Target, a polyhydroxyalkanoic acid system protein from Pseudomonadota: MSIEQTTINLGDEYDNALRDALRAVLLNNKAMGVDTSWGIGGSQEIAMSKVRLGDGLITIESETYIGLTISGPKQIVEKLAEEVRKELNPSSD

Starting antibody Fv: VH: QVQLQQSGPRLVRPSQTLSLTCAISGDSITASSREWSWIRQSPSRGLEWLGRTIFFFFPHNDYAVSVKSRITVNPDTSRNQFTLQLNSVTPEDTALYYCARADVSGSGFYIAYWGQGTLVTVSS VL: QSALTQPASVSGSPGQSITISCTGTSSDIGYHDYVSWYQQHPDKAPKVLLYDVSKRASGVSSRFSGSKSGNTASLTISGLQAEDQADYHCSSLTRNLRWVFGGGTKLTVL

Structure prediction before any mutation:
């Protein structure tokens, strides 16, 4: 049985607040780092990191002029994207 | 087995820079799901986390607010070590300094490995 | 910034149970379940006992247990033994995943 995959662009690759929010969300979900690579694809710089959340593999890419994206199982990726939005705009408790 | 070996001077004069090194064996500083921290201990303040370098996601450093203006934590991937630099020290920076590794995913959040400790005295 | 609050000392007799409290805020202990406890004998580095509130680190006796309610975490040591005489430190991650520590508790076994 296949699990539906998706990709969400979270925003600009240079946005430090966005990168910090994604890191916090991943750590709060107890993501395990699997792989990190760095390279140049054509005329663009690409950094990629892979993390595991349970049985799901999430690929994070930071690519010049494209942005910061997360890819993986749809339900996990959509949950992470929503949590990133909440982290950037937290409600007071 | 993972070991953290500390080195650096034990006496530093006020207004100078405190510099310590932590050499890592049995693990790689660039391993994902790790963070590499400096923590100090004094009778008056107990254990105090100072800062870390992380290779989870992308390389990143975080510092405690109390020292943020004076601290740098530098990884040295070629030597598999990381350093603490604390500028403009005063006698209040006298403490037992530890480097440490924490796991930051999968296995929970705790500080599993500690260096042997370096007692640094800031005095004229 | 905010330190976690622990009693400065506690004592107990061999075979008894003791509990050490650790109180923080809604921005640390009350926000996450990332509480850990460390035992420190004289002239030694701290050693982790518990993490994620109640999970025991490898090789740690089931005499050590942990819990949390609201902004307060607790370490309980049952069947107290002479070698349990040490300093005990609680720690938590803040909302933005920075480490904070309590002031430490000296346990005396009488």
């Amino acid at each position: 049985m296949s699990i539906e995959q998706t990709t969400i662009n979270l925003g600009d690759e240079y946005d430090n607040a966005l990168r910090d929010a994604l890191r916090a969300v991943l750590l709060n979900n107890k993501a395990m780092g699997v792989d990190t690579s760095w390279g140049i694809g054509g005329s663009q710089e690409i950094a990629m990191s892979k993390v595991r959340l349970g049985d799901g593999l999430i690929t994070i890419e930071s690519e010049t002029y494209i942005g910061l994206t997360i890819s993986g199982p749809k339900q996990i990726v959509e949950k992470l994207a929503e949590e990133v939005r909440k982290e950037l705009n937290p409600s007071s408790d | 087995q993972v070991q953290l070996q500390q080195s650096g001077p034990r006496l530093v004069r006020p207004s100078q820079t405190l510099s310590l090194t932590c050499a890592i064996s049995g693990d790689s500083i660039t391993a994902s799901s790790r963070e590499w921290s400096w923590i100090r201990q004094s009778p008056s303040r107990g254990l105090e986390w100072l800062g870390r370098t992380i290779f989870f996601f992308f390389p990143h450093n975080d510092y405690a607010v109390s020292v943020k203006s004076r601290i740098t934590v530098n990884p040295d991937t070629s030597r598999n070590q990381f350093t603490l630099q604390l500028n403009s020290v005063t006698p209040e920076d006298t403490a037992l300094y530890y480097c440490a590794r924490a796991d930051v995913s999968g296995s929970g959040f705790y500080i599993a490995y500690w260096g042997q400790g370096t007692l640094v005295t800031v005095s004229s | 910034q905010s330190a976690l609050t622990q009693p400065a000392s506690v004592s107990g007799s061999p075979g008894q149970s003791i509990t050490i409290s650790c109180t923080g805020t809604s921005s640390d202990i009350g926000y996450h379940d990332y509480v850990s406890w460390y035992q420190q004998h004289p002239d030694k580095a701290p050693k982790v006992l518990l993490y994620d509130v109640s999970k025991r680190a490898s090789g740690v006796s089931s005499r050590f247990s942990g819990s949390k309610s609201g902004n307060t975490a607790s370490l309980t040591i049952s069947g107290l033994q002479a070698e349990d005489q040490a300093d005990y430190h609680c720690s938590s991650l803040t909302r933005n995943l920075r480490w904070v520590f309590g002031g430490g508790t000296k346990l005396t076994v009488l």

The target site combines a helical face (including R19, D20, R23, L26, L27 and N28), strands (including G33–T36, A47–V51 and I60–S62), and nearby E87 and P90. Numbering is sequential along each chain. All structures and binding effects here are computed, not measured. Each mutant is made from and compared with the reference, the best design so far.

## Mutant 1

What's the binding verdict on heavy-chain S32P and F55Y with light-chain W99T?

Result: Unfavorable, with weaker predicted binding. Only heavy-chain S32 has a steady contact beforehand, hydrogen bonding to the backbone of target G33. Proline cannot donate that bond, but without a reliable pose the cause stays uncertain.

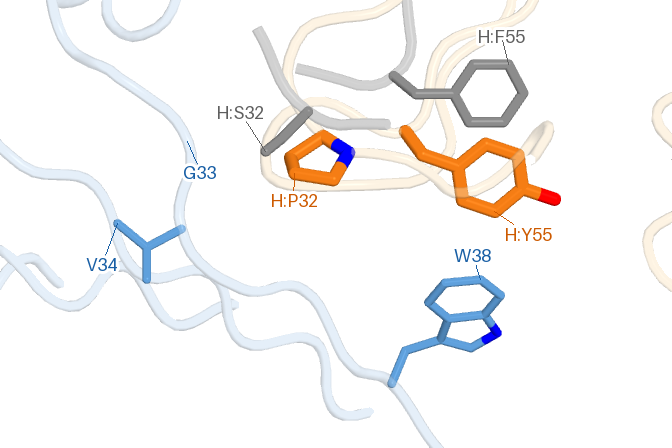
Heavy-chain S32P and F55Y near target G33, V34 and W38, with old side chains gray, new ones orange and target residues blue. Throughout, dashed lines are the polar contacts of just the one model drawn; the text goes by what most predictions agree on, which may be fewer bonds.

## Mutant 2

Does light-chain Y34S with R95I retain less affinity than the reference?

Result: Yes, far less is predicted. In the reference, light-chain Y34 hydrogen bonds to the backbone of target N28, and light-chain R95 rests against target P90. Shorter side chains may reach neither, though the mutant cannot be placed confidently.

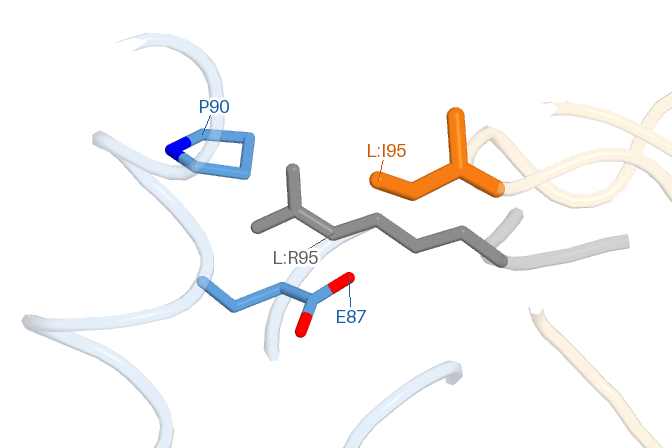
Light-chain R95I near target E87 and P90.

## Mutant 3

Do heavy-chain F56H, F57D and S105W make a stronger or weaker binder?

Result: Far weaker, as modelled, with no dependable pose. The original phenylalanines cover target L22, L26, L27, V51 and I60, while the serine bonds to the backbone of target A31. Polar replacements probably suit this greasy patch poorly.

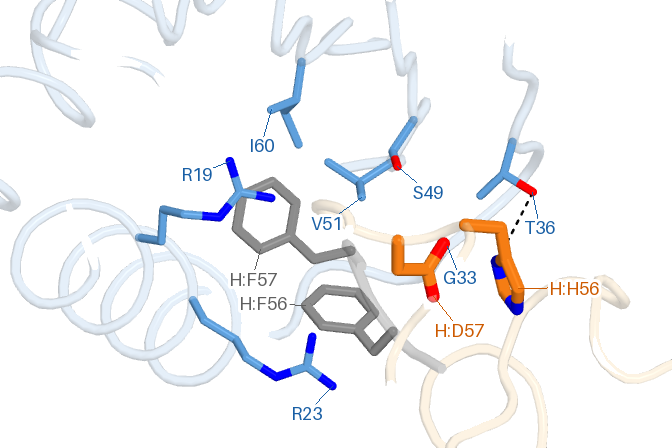
Heavy-chain F56H and F57D near target R23, V51 and I60.

## Mutant 4

What's the verdict on heavy-chain F56N and S105W?

Result: Unfavorable, with far weaker binding expected and an uncertain pose. Asparagine lacks the ring that covers target L26 and V51, and tryptophan may crowd target A31. Either could be responsible.

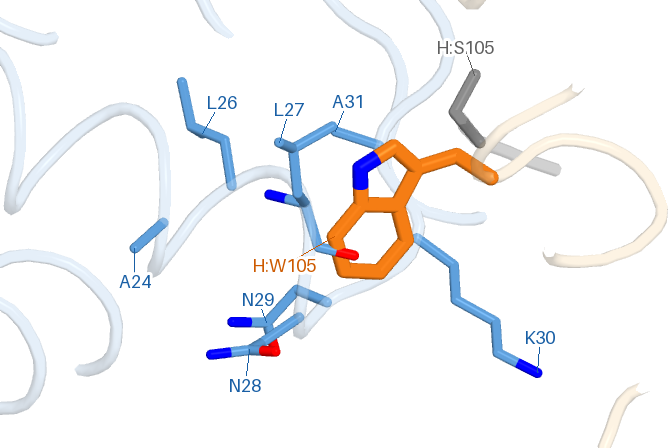
Heavy-chain S105W, overlaid on the reference pose, near target L27, K30 and A31.

## Mutant 5

Does light-chain H32K retain less affinity than the reference?

Result: No, it is predicted to hold more. Histidine only grazes target N28, whereas the longer, flexible lysine packs against it. Neighboring light-chain Y31 gains a hydrogen bond to target N28 and packing with E87, plausibly outweighing some lost heavy-chain packing. This mutant becomes the reference.

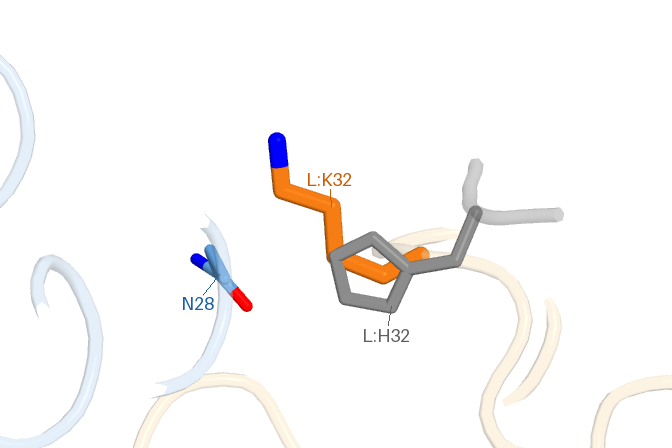
Light-chain H32K beside target N28.

## Mutant 6

Is heavy-chain F57H a stronger or weaker binder than the reference?

Result: Far weaker, by prediction. The phenylalanine's backbone hydrogen bonds to target S49. Histidine, in a shifted pose, bonds to target S49 and S62 and packs along the strands. These added contacts do not explain the loss; burying a more polar ring may be costly.

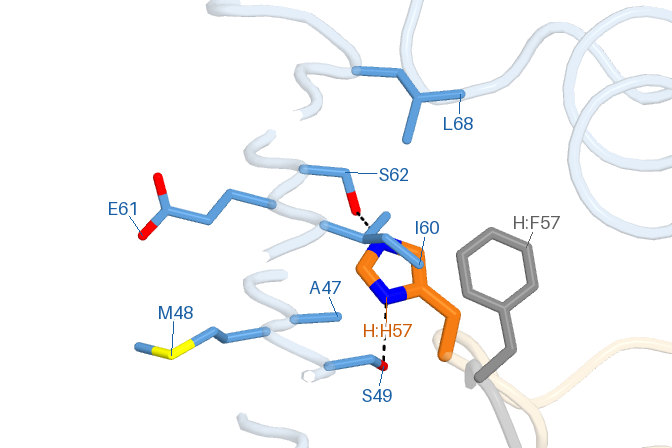
Heavy-chain F57H near target S49, I60 and S62.

## Mutant 7

What's the binding verdict on heavy-chain P59F?

Result: Unfavorable, with weaker computed binding. Proline touches target W38, but phenylalanine finds no lasting partner, and light-chain R98 loses its salt bridge to target D20. Proline's rigidity may help shape the loop.

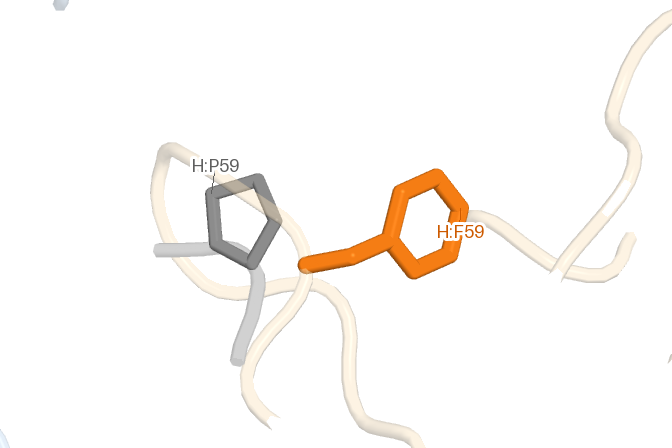
Heavy-chain P59F, with the reference overlaid on the mutant's pose.

## Mutant 8

Do heavy-chain E35Y and H60K with light-chain Y31H lower affinity?

Result: Yes, predicted affinity falls sharply, and no reliable pose emerges. Beforehand, heavy-chain E35 forms a salt bridge with target R23, heavy-chain H60 skims target R19, and light-chain Y31 hydrogen bonds to target N28 and E87. Removing an acid and adding lysine near arginines may hurt, as may losing the tyrosine's bonds.

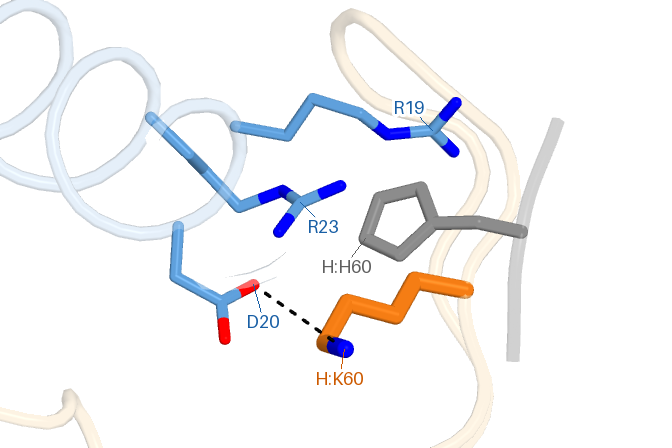
Heavy-chain H60K near target R19, D20 and R23.

## Mutant 9

Do heavy-chain A31D, S32R and F109T strengthen or weaken binding?

Result: They strengthen predicted binding. Where serine hardly reaches target G33, heavy-chain R32 lies along the strand, hydrogen bonding to target T36, S49 and the D35 backbone. Heavy-chain position 31 makes no steady contact either way, and heavy-chain F109T gives up packing with target L27. Arginine's reach is a plausible explanation, though not isolated. All three substitutions enter the reference.

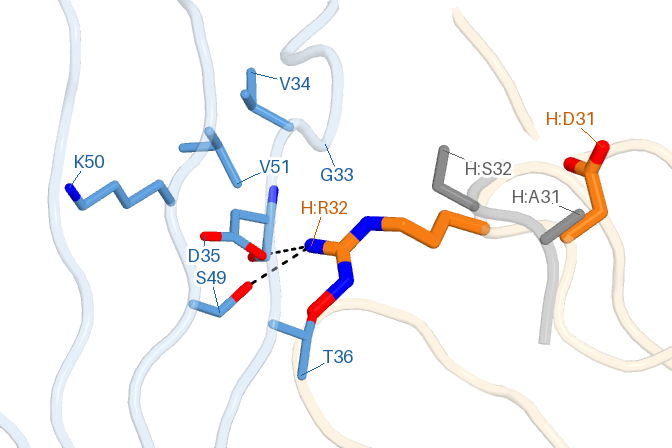
Heavy-chain S32R and A31D near target D35, T36 and S49.

## Mutant 10

What's the verdict on heavy-chain F56V and F58A with light-chain R95K?

Result: Unfavorable, with weaker modelled binding. Heavy-chain F56 covers target L26 and V51 in the reference, heavy-chain F58 spans target A47–S49 and I60–S62, and light-chain R95 pairs with target E87. Their smaller replacements make only glancing contacts, suggesting that lost packing, the lost salt bridge or both matter.

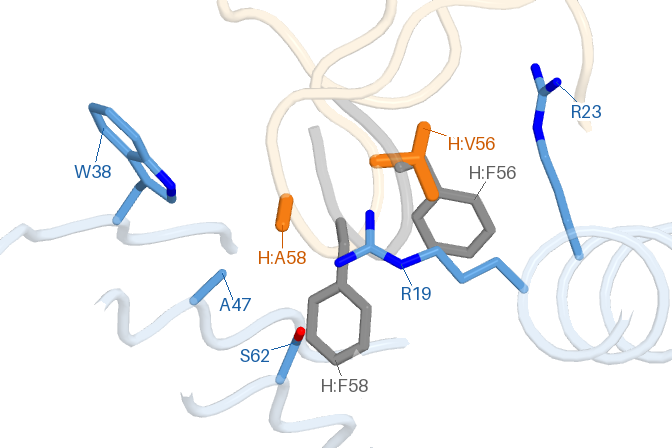
Heavy-chain F56V and F58A near target R19, R23 and A47, with the reference overlaid on the mutant's pose.

## Mutant 11

Does heavy-chain R52Y with light-chain L97W retain less affinity?

Result: Yes, far less is expected. Tyrosine removes a like charge near target R23, while tryptophan contacts target A24 and L27 instead of leucine's partners, R23 and A24. Relieving repulsion should help, so the contacts leave this largely unexplained; the bulky rings may fit poorly.

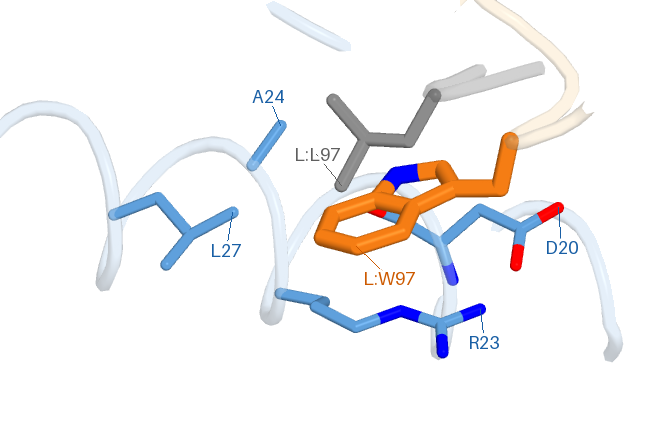
Light-chain L97W near target R23, A24 and L27.

## Mutant 12

Do light-chain N96R and L97Q make a stronger or weaker binder?

Result: Stronger, as computed. Asparagine merely brushes target D20, whereas arginine forms a salt bridge with it and packs against target A17. Glutamine keeps leucine's contacts with target R23 and A24. Both plausibly suit this charged stretch of helix, and both join the reference.

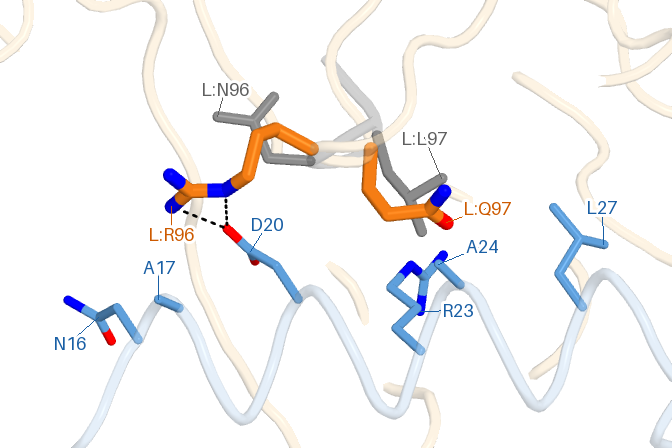
Light-chain N96R and L97Q near target A17, D20, R23 and A24.

## Mutant 13

What's the binding verdict on light-chain K32S and L93F?

Result: Unfavorable, with much weaker predicted binding. Serine loses lysine's contact with target N28, while phenylalanine, like leucine, only skims target L27, now grazing R23 too. Heavy-chain F56 also leaves target G33 and V51, suggesting that the disturbance spreads.

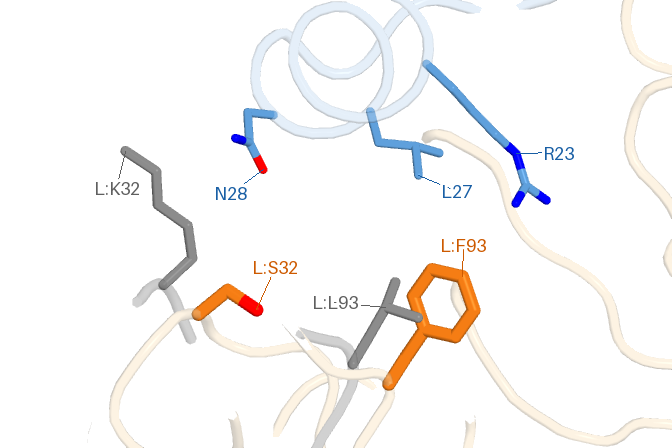
Light-chain K32S and L93F near target R23, L27 and N28.

## Mutant 14

Does heavy-chain P59R with light-chain Y31V and R96A retain less affinity?

Result: Yes, far less in the model, with no trustworthy pose. The proline has no steady contact in this reference. Valine cannot reproduce tyrosine's hydrogen bonds to target N28 and E87, nor alanine the salt bridge to target D20, which may explain the drop.

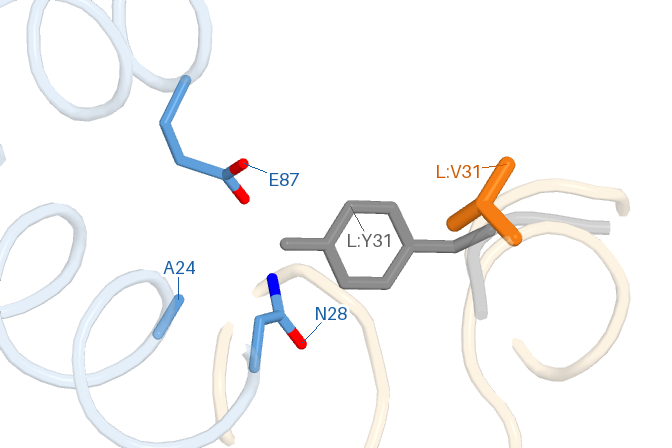
Light-chain Y31V near target A24, N28 and E87.

## Mutant 15

Do light-chain R96Y and Q97Y strengthen or weaken binding?

Result: They greatly weaken predicted binding, leaving the pose unresolved. The positive charge facing target D20 disappears, and a ring may crowd target R23 and A24 where glutamine fits.

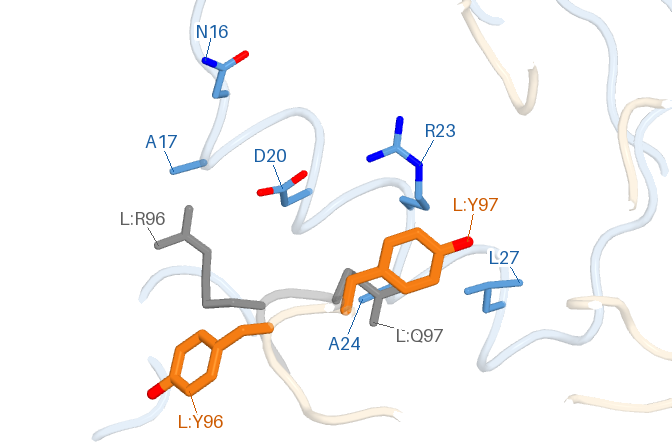
Light-chain R96Y and Q97Y near target D20, R23 and A24.

## Mutant 16

What's the verdict on heavy-chain F56M with light-chain K32H?

Result: Unfavorable, with far weaker computed binding and a shifted pose. Methionine only brushes target L27, losing the ring's packing against target L26, G33 and V51. Histidine hydrogen bonds to target N28 where lysine packed, but reverses mutant 5's favorable substitution, so both changes may contribute.

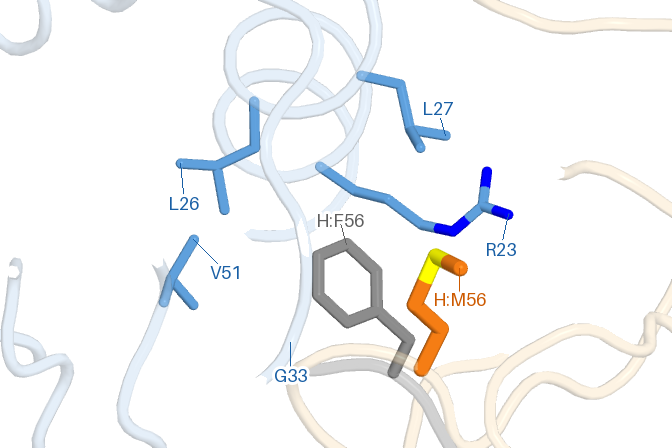
Heavy-chain F56M near target L26, L27 and V51.

## Mutant 17

Does light-chain Q97L retain less affinity than the reference?

Result: Yes, less is predicted. Leucine keeps glutamine's contacts with target R23 and A24 and adds L27, but the heavy chain loses strand contacts at target G33, M48 and S49. Glutamine is thus favored in this background, perhaps because it lets the other loops seat better.

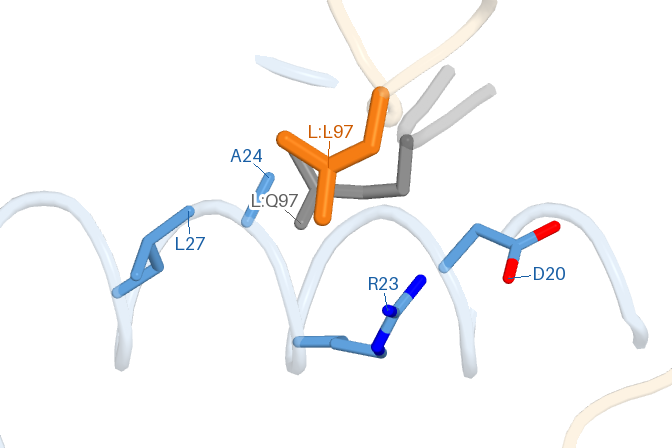
Light-chain Q97L near target R23, A24 and L27.

## What the target favors

The best design is mutant 12, predicted to bind far better than the start. It carries heavy-chain A31D, S32R and F109T and light-chain H32K, N96R and L97Q, and its interface is confidently modelled.

Final sequence: VH: QVQLQQSGPRLVRPSQTLSLTCAISGDSITDRSREWSWIRQSPSRGLEWLGRTIFFFFPHNDYAVSVKSRITVNPDTSRNQFTLQLNSVTPEDTALYYCARADVSGSGTYIAYWGQGTLVTVSS VL: QSALTQPASVSGSPGQSITISCTGTSSDIGYKDYVSWYQQHPDKAPKVLLYDVSKRASGVSSRFSGSKSGNTASLTISGLQAEDQADYHCSSLTRRQRWVFGGGTKLTVL

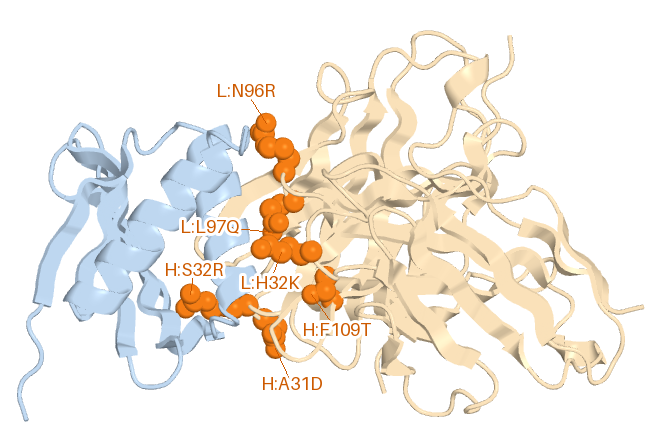
The final complex, with the target pale blue, the binder pale orange and side chains differing from the start as orange spheres.

The predictions favor phenylalanines at heavy-chain 56–58, covering target L22, L26, V51, I60 and the adjoining strands. Around that core they favor long polar side chains and complementary charges: heavy-chain R32 at target D35 and T36, heavy-chain E35 at target R23, light-chain R96 and R98 at target D20, and light-chain R95 at target E87. Light-chain Y31, K32 and Y34 surround target N28, and light-chain Q97 lies against target R23 and A24.

Single substitutions support heavy-chain F57 and P59 and light-chain K32 and Q97; the other preferences rest on grouped substitutions or contacts alone. The predictions argue against shrinking the aromatic core or making it polar, removing the surrounding salt bridges and hydrogen bonds, and placing bulky rings at light-chain 96 or 97.